Side-chain swaps in a minibinder against prefoldin subunit 1

The target is prefoldin subunit 1 from Agaricomycotina.

Target sequence: MSTLSDDTLRKILLQIQTQAITSQKQLAVVKAQITSKEKERRILALQVKELGNVPGDGGMYKGVGKMFIEQPRQEINKENVEQEKQLAEDVQNLSKKAKYLEKQFDEANNQLKDIFHAQKRQEQS

Starting binder sequence: SSIERALDVIEALLEWLDKAPSEEFRRVARRGLARVDRLQRAVRAGPSPEELDRLQAEANEVMQEGFAAAFERLSQ

Predicted structure:
């Protein structure tokens, strides 16, 4: 590619710039979503730890109190496990999307780099 | 990292602009290259997530200014 007209170069640069900007904007959104989901997982882990510390055996927990405490704890634990699983899947899927967008951004930047290196060679000859 | 690669592209664009026949374009290029150099150093210093977001926003600014100048050069 030894010579490009200025009009052709302008059109190619605009196309590649648009691709790079779009990929970067989408990547920023995805990274923010990952951060938000990871924060939710951290809050959930603290809640699970705090619930494990709750005494369920005040003076009233003999046969009846123990039954009530075990049943609510089992259901709360099941919900927490399911919520953690969903959040982990969400983060994994968002991470795959982020990796794809990074690749798209890198491809656009590599094309731009090649174009400007070719222009520098042309100007030096 | 993706910010480092973006800064490399902006640097190549601005170096190309620095060889323009017009002094106006060369001045824009030199100012942009100084900003790129500072950003590259800051990114290599291992910034916090908040600092990295700020550096990314500044890199986007330099990129947009560089492209605007490049498009103007190509329109003449």
């Amino acid at each position: 590619m030894s010579t490009l007209s200025d009009d052709t170069l302008r059109k190619i640069l605009l196309q590649i710039q648009t691709q790079a900007i779009t990929s970067q904007k989408q990547l920023a959104v995805v990274k923010a979503q990952i951060t938000s989901k990871e924060k939710e997982r951290r809050i959930l882990a603290l809640q699970v730890k705090e619930l494990g510390n709750v005494p369920g055996d005040g003076g009233m927990y003999k046969g009846v109190g123990k039954m009530f405490i075990e049943q609510p704890r089992q259901e709360i634990n099941k919900e927490n496990v399911e919520q953690e699983k969903q959040l982990a899947e969400d983060v994994q899927n968002l991470s795959k999307k982020a990796k794809y967008l990074e690749k798209q951004f890198d491809e656009a930047n590599n094309q731009l780099k090649d174009i400007f290196h070719a222009q520098k060679r042309q100007e030096q000859s | 990292s993706s910010i480092e690669r973006a800064l490399d592209v902006i640097e190549a664009l601005l170096e190309w602009l620095d060889k323009a026949p017009s002094e106006e374009f060369r001045r824009v290029a030199r100012r942009g290259l100084a900003r790129v150099d500072r950003l590259q150093r800051a990114v290599r210093a291992g910034p916090s997530p908040e600092e990295l977001d700020r550096l990314q926003a500044e890199a986007n600014e330099v990129m947009q200014e560089g492209f605007a100048a490049a498009f103007e050069r190509l329109s003449q």

All structures and binding outcomes described here are computed predictions, and none comes from an experiment.

In round 1, swap in Lys19Arg, on the binder's first helix, and predicted binding ends up stronger. The lysine only grazes the target's Glu123 and Gln124. Arginine lies against target Lys120 and Glu123 and forms a salt bridge with the glutamate. Both side chains are positive, so the gain likely comes from arginine's longer reach and broad, flat charged group. The swap is carried forward in the running best.

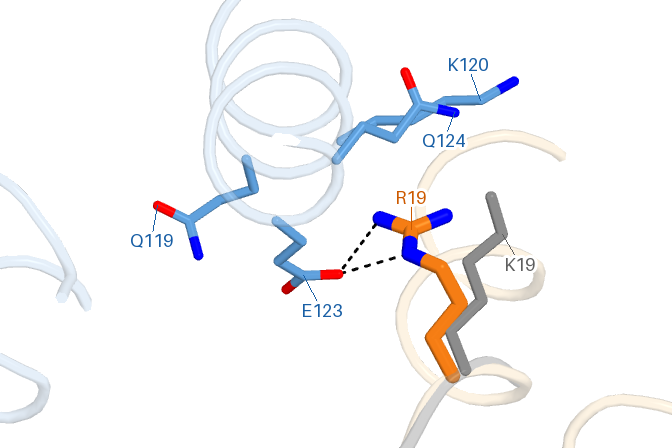
Lys19Arg, with the old side chain in gray, the new one in orange, and target Gln119, Lys120, Glu123 and Gln124 in blue. The close-ups each come from a single predicted structure, whose polar contacts are dashed; the text follows the consensus of the predictions, so the two can differ.

With Ser2Leu in round 2, the modelled association with the target seems to hold. Serine, near the start of the first helix, makes a hydrogen bond to target Asp106. Leucine gives that up and rests against target Glu102 and Phe105, apparently trading a polar contact for packing of similar worth. The binder keeps Ser2.

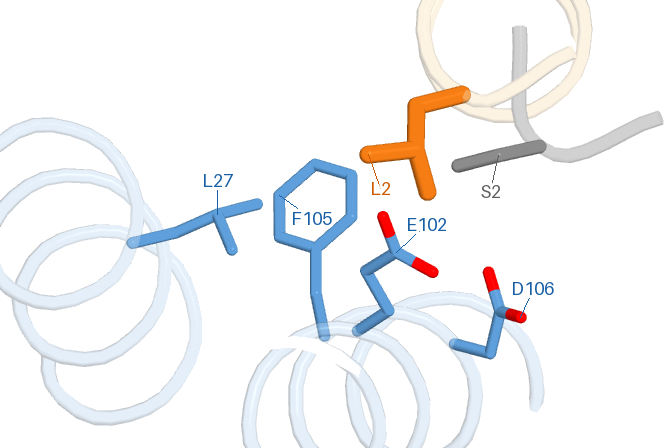
Ser2Leu beside target Leu27, Glu102, Phe105 and Asp106.

Round 3 tries Arg5His on the first helix: a probable wash for predicted binding. Arginine forms a salt bridge with target Asp106, whereas the shorter, mostly uncharged histidine hydrogen-bonds to target Asn110. The new polar partner may make up for the old one. Arg5 stays in the running best.

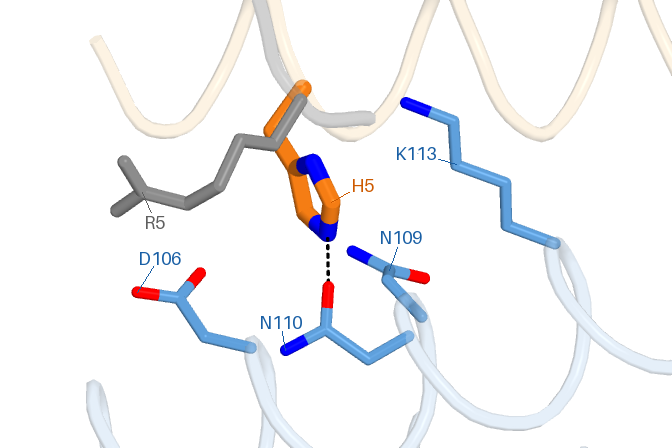
Arg5His with target Asp106, Asn109, Asn110 and Lys113.

If the binder takes Asn60Thr on its third helix, as in round 4, it is expected to bind more strongly. Asparagine only brushes target Gln24, and threonine touches target Ile21 and Gln24 just as lightly. The clearer change is a helical turn away, where binder Met63 now settles against target Ile21, so any benefit may be indirect. Thr60 joins the running best.

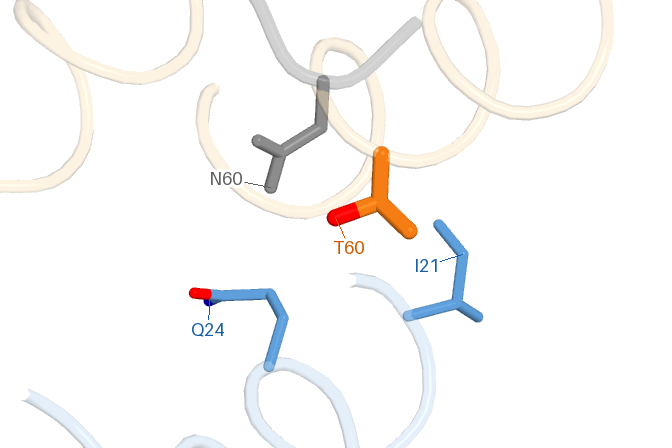
Asn60Thr near target Ile21 and Gln24.

Per the model, Arg73Tyr in round 5 probably lowers affinity for the target. At this spot late in the third helix, neither the running best's arginine nor the tyrosine holds a lasting contact with the target, so the contacts do not explain the drop. The binder keeps Arg73.

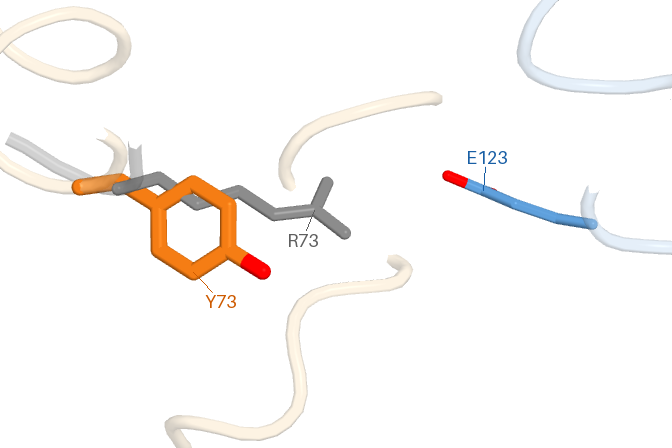
Arg73Tyr shown with target Glu123.

Carrying Ala6Arg in round 6, the binder is predicted to be weaker than the running best. The small alanine on the first helix fits against target Phe105, while arginine only skims that ring and target Gln24. Binder Ala12 gains contact with target Phe116, but the third helix suffers: binder Gln56 leaves target Gln24, and binder Met63 and Gln64 leave target Ile21. A long, charged side chain in a snug spot plausibly shifts how the binder sits. Ala6 stays.

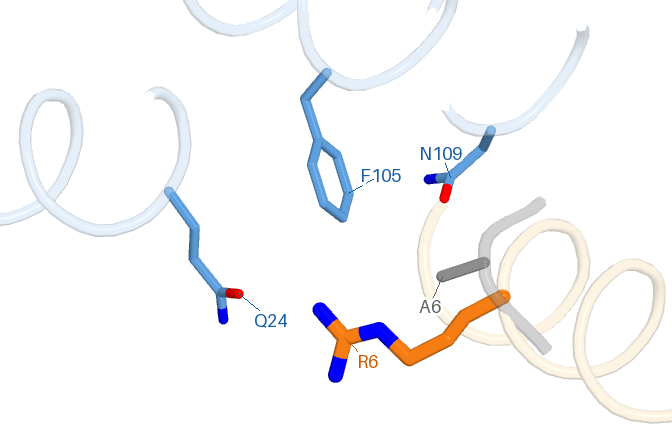
Ala6Arg with target Gln24, Phe105 and Asn109.

In round 7, swap in Leu13Glu on the binder's first helix and computed binding ends up weaker. Leucine lies against target Phe116. Glutamate keeps that contact and adds a hydrogen bond to target Gln17. Meanwhile, binder Phe67 trades the target's Leu13 for its Ile21, and binder Gln56 and Leu74 lose target Gln24 and Asp6, respectively. The hydrogen bond probably cannot repay the cost of drawing a charge out of water into oily surroundings. The binder retains its leucine.

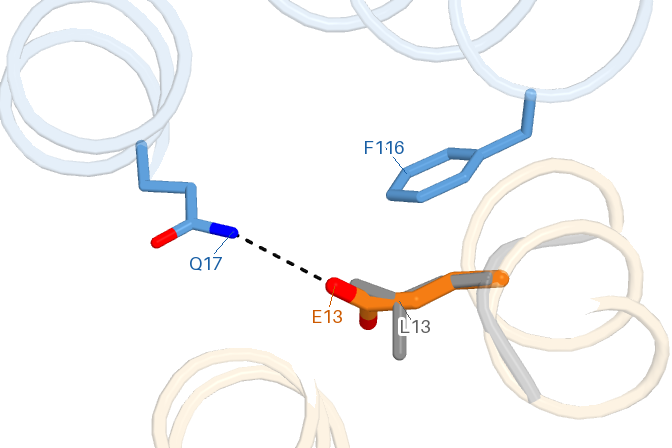
Leu13Glu on the binder, with target Gln17 and Phe116.

With Phe67Tyr in round 8, the predicted association seems to deteriorate sharply. Phenylalanine reaches from the third helix to the target's Leu13, Gln17 and Leu112. Tyrosine keeps Gln17 and Leu112 but meets target Ile21 in place of Leu13, and binder Met63 loses target Phe105. The only chemical addition is a hydroxyl, which suggests that this largely nonpolar site lacks either room or a hydrogen-bonding partner for it. Phe67 stays.

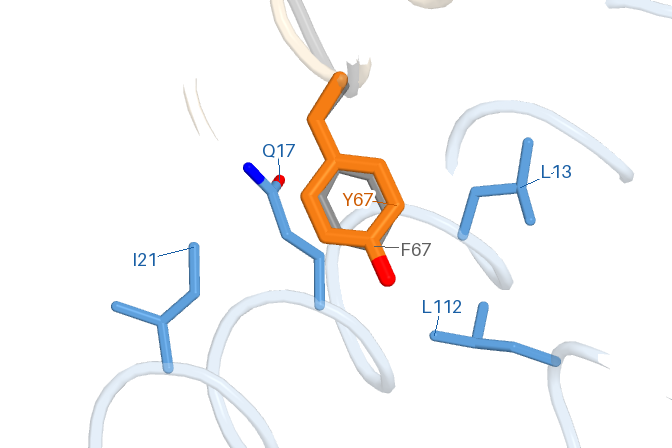
Phe67Tyr among target Leu13, Gln17, Ile21 and Leu112.

Round 9 tries Val9Ala on the first helix: a probable large improvement in predicted binding. Valine contacts target Asn109, Leu112 and Lys113, and alanine keeps Asn109 and Leu112. Elsewhere, binder Ser2 gains a hydrogen bond to target Asp106, binder Leu13 reaches target Leu112, and binder Phe67 reaches target Ile16. Some packing is lost, between binder Arg19 and target Glu123 and between binder Met63 and target Phe105. The smaller side chain may let the helices seat more closely, and alanine also suits a helix better than the branched valine does. Ala9 is carried forward.

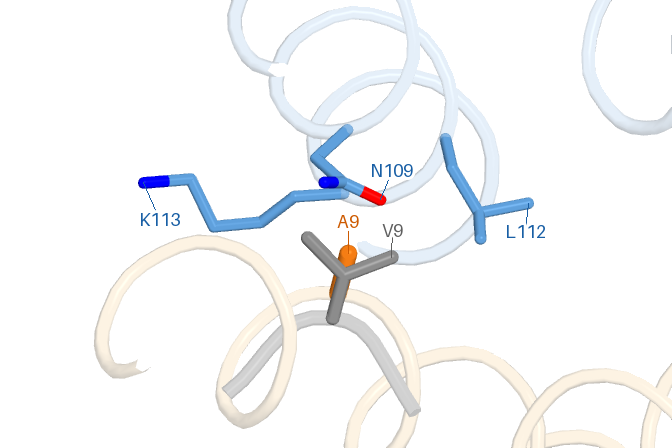
Val9Ala beside target Asn109, Leu112 and Lys113.

If the binder takes Leu74Lys, as in round 10, it is expected to bind less strongly. Near the end of the third helix, leucine nestles against target Asp6, Leu9 and Arg10. Lysine still touches Asp6 and Leu9, and even forms a salt bridge with Asp6, but it loses Arg10. Nonpolar packing seems to be worth more here than the charge pair, and the nearby arginine may repel the lysine. Leu74 stays.

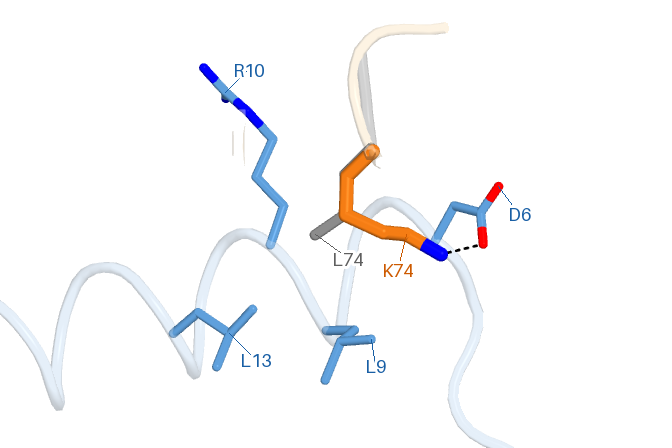
Leu74Lys with target Asp6, Leu9, Arg10 and Leu13.

Per the model, Ala12Arg in round 11 probably leaves affinity about where it is. This first-helix alanine makes only glancing contact with target Lys113, Phe116 and His117. Arginine lies along Lys113, where the added packing may be offset by bringing like charges together. The running best keeps Ala12.

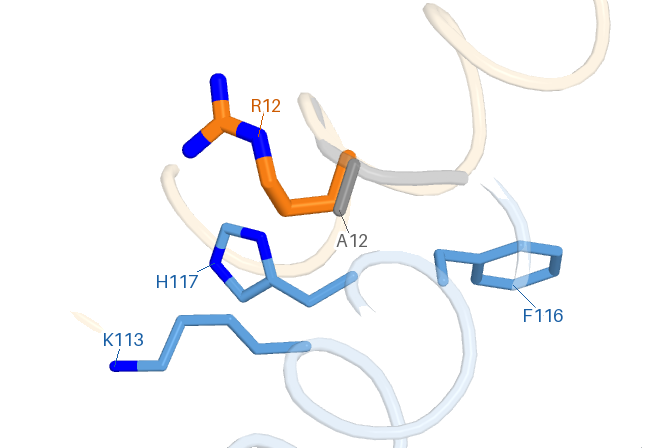
Ala12Arg near target Lys113, Phe116 and His117.

Carrying Thr60Asn in round 12, the binder is predicted to bind much like the running best. Threonine brushes target Ile21 and Gln24, and asparagine brushes target Gln24 and Phe105. Binder Met63 moves from target Ile21 to Phe105, and binder Arg5 adds packing against target Asp106. This swap undoes round 4 with no clear penalty, so threonine's advantage may depend on the rest of the binder, which now includes Ala9. Thr60 remains in place.

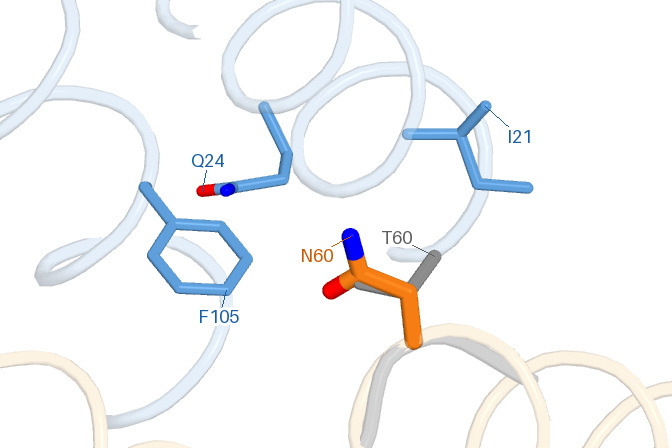
Thr60Asn with target Ile21, Gln24 and Phe105.

In round 13, swap in Met63Gln on the third helix and the modelled binder ends up binding about like the running best. Methionine leans on target Ile21, whereas glutamine hydrogen-bonds to target Asn109. Binder Thr60 gains a hydrogen bond to target Gln24 and binder Arg5 gains packing with target Asp106, while binder Gln56 and Phe67 lose target Gln24 and Ile16, respectively. The gains and losses appear to cancel, and Met63 stays.

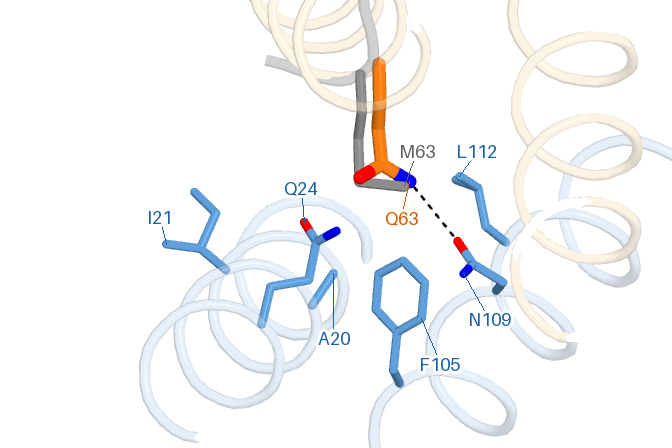
Met63Gln among target Ala20, Ile21, Gln24, Phe105, Asn109 and Leu112.

With Trp16Phe in round 14, the computed association seems to hold. Tryptophan on the first helix rests against target Phe116, and phenylalanine does too, while also touching target Leu9 and Gln119. Binder Arg73 gains a salt bridge to target Glu123. Binder Arg19 gains a hydrogen bond to target Gln119 but comes close to the like charge of target Lys120. Either aromatic ring seems able to cover Phe116, and the binder keeps Trp16.

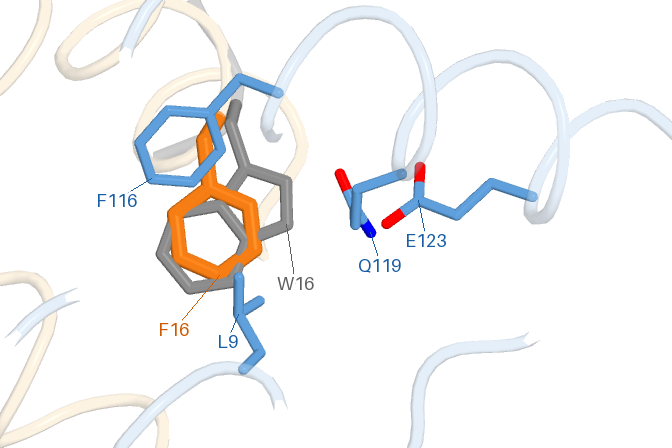
Trp16Phe with target Leu9, Phe116, Gln119 and Glu123.

Round 15 tries Phe67Ile: a probable impairment of predicted binding. The binder's phenylalanine now spans target Leu13, Ile16, Gln17 and Leu112. Isoleucine reaches only Gln17, and binder Phe71 loses its own contact with that residue. Being nonpolar is apparently not enough. Read alongside the tyrosine variant, this suggests a site that needs the ring's reach without a polar tip. Phe67 stays.

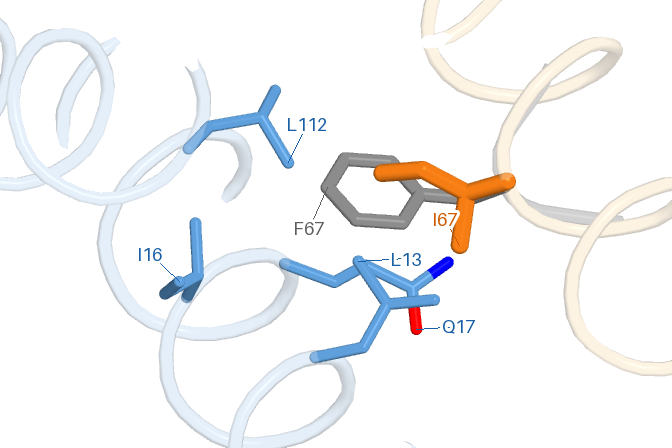
Phe67Ile among target Leu13, Ile16, Gln17 and Leu112.

If the binder takes Phe71Leu, as in round 16, it is expected to bind about as strongly. This third-helix phenylalanine covers target Arg10, Leu13, Leu14 and Gln17, while leucine keeps only Arg10 and Leu14. The ring's extra contacts may add little, in contrast to those of binder Phe67 a turn away. The running best keeps Phe71.

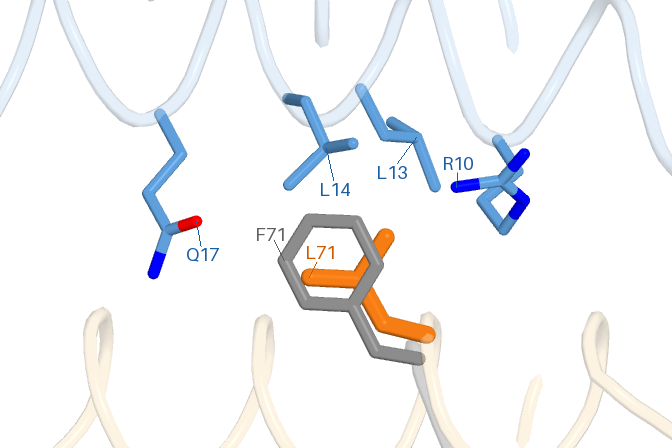
Phe71Leu beside target Arg10, Leu13, Leu14 and Gln17.

The best design of the series combines Val9Ala, Lys19Arg and Asn60Thr. It ranks far above the starting binder in predicted binding, and its interface is modelled with confidence.

Final binder sequence: SSIERALDAIEALLEWLDRAPSEEFRRVARRGLARVDRLQRAVRAGPSPEELDRLQAEATEVMQEGFAAAFERLSQ

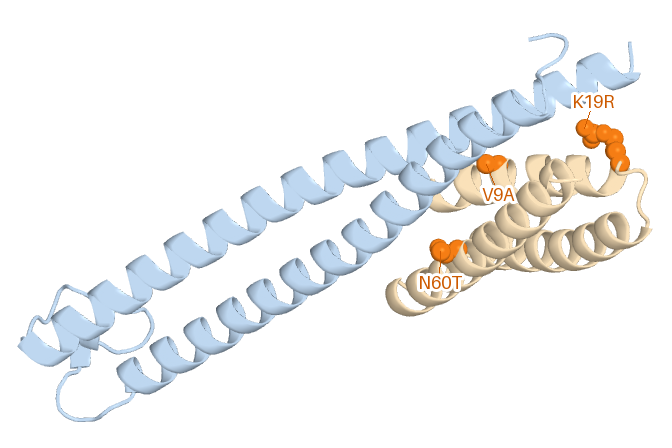
The whole final complex, with the target in pale blue, the binder in pale orange, and side chains that differ from the start as orange spheres.

Against this target, the predictions favor a binder whose first and third helices present a close-fitting, mostly nonpolar face to the target's helices. On the first helix, they favor small side chains at positions 6 and 9, with alanines facing target Phe105, Asn109 and Leu112. Binder Leu13 and an aromatic ring at position 16 cover target Phe116, and arginine at position 19 pairs with target Glu123. On the third helix, they favor phenylalanine at position 67, among target Leu13, Ile16, Gln17 and Leu112. Phenylalanine or leucine serves at position 71, and leucine at position 74 meets target Asp6, Leu9 and Arg10.

Binder positions 2, 5, 12 and 63 tolerate the alternatives tried, and threonine at position 60 helps in one setting but makes little difference in another. Arginine is preferred to tyrosine at position 73, for reasons the contacts leave open. The predictions argue against extra bulk at binder positions 6 and 9, against glutamate at 13 or lysine at 74 even though each adds a polar contact, and against isoleucine or, above all, tyrosine at 67.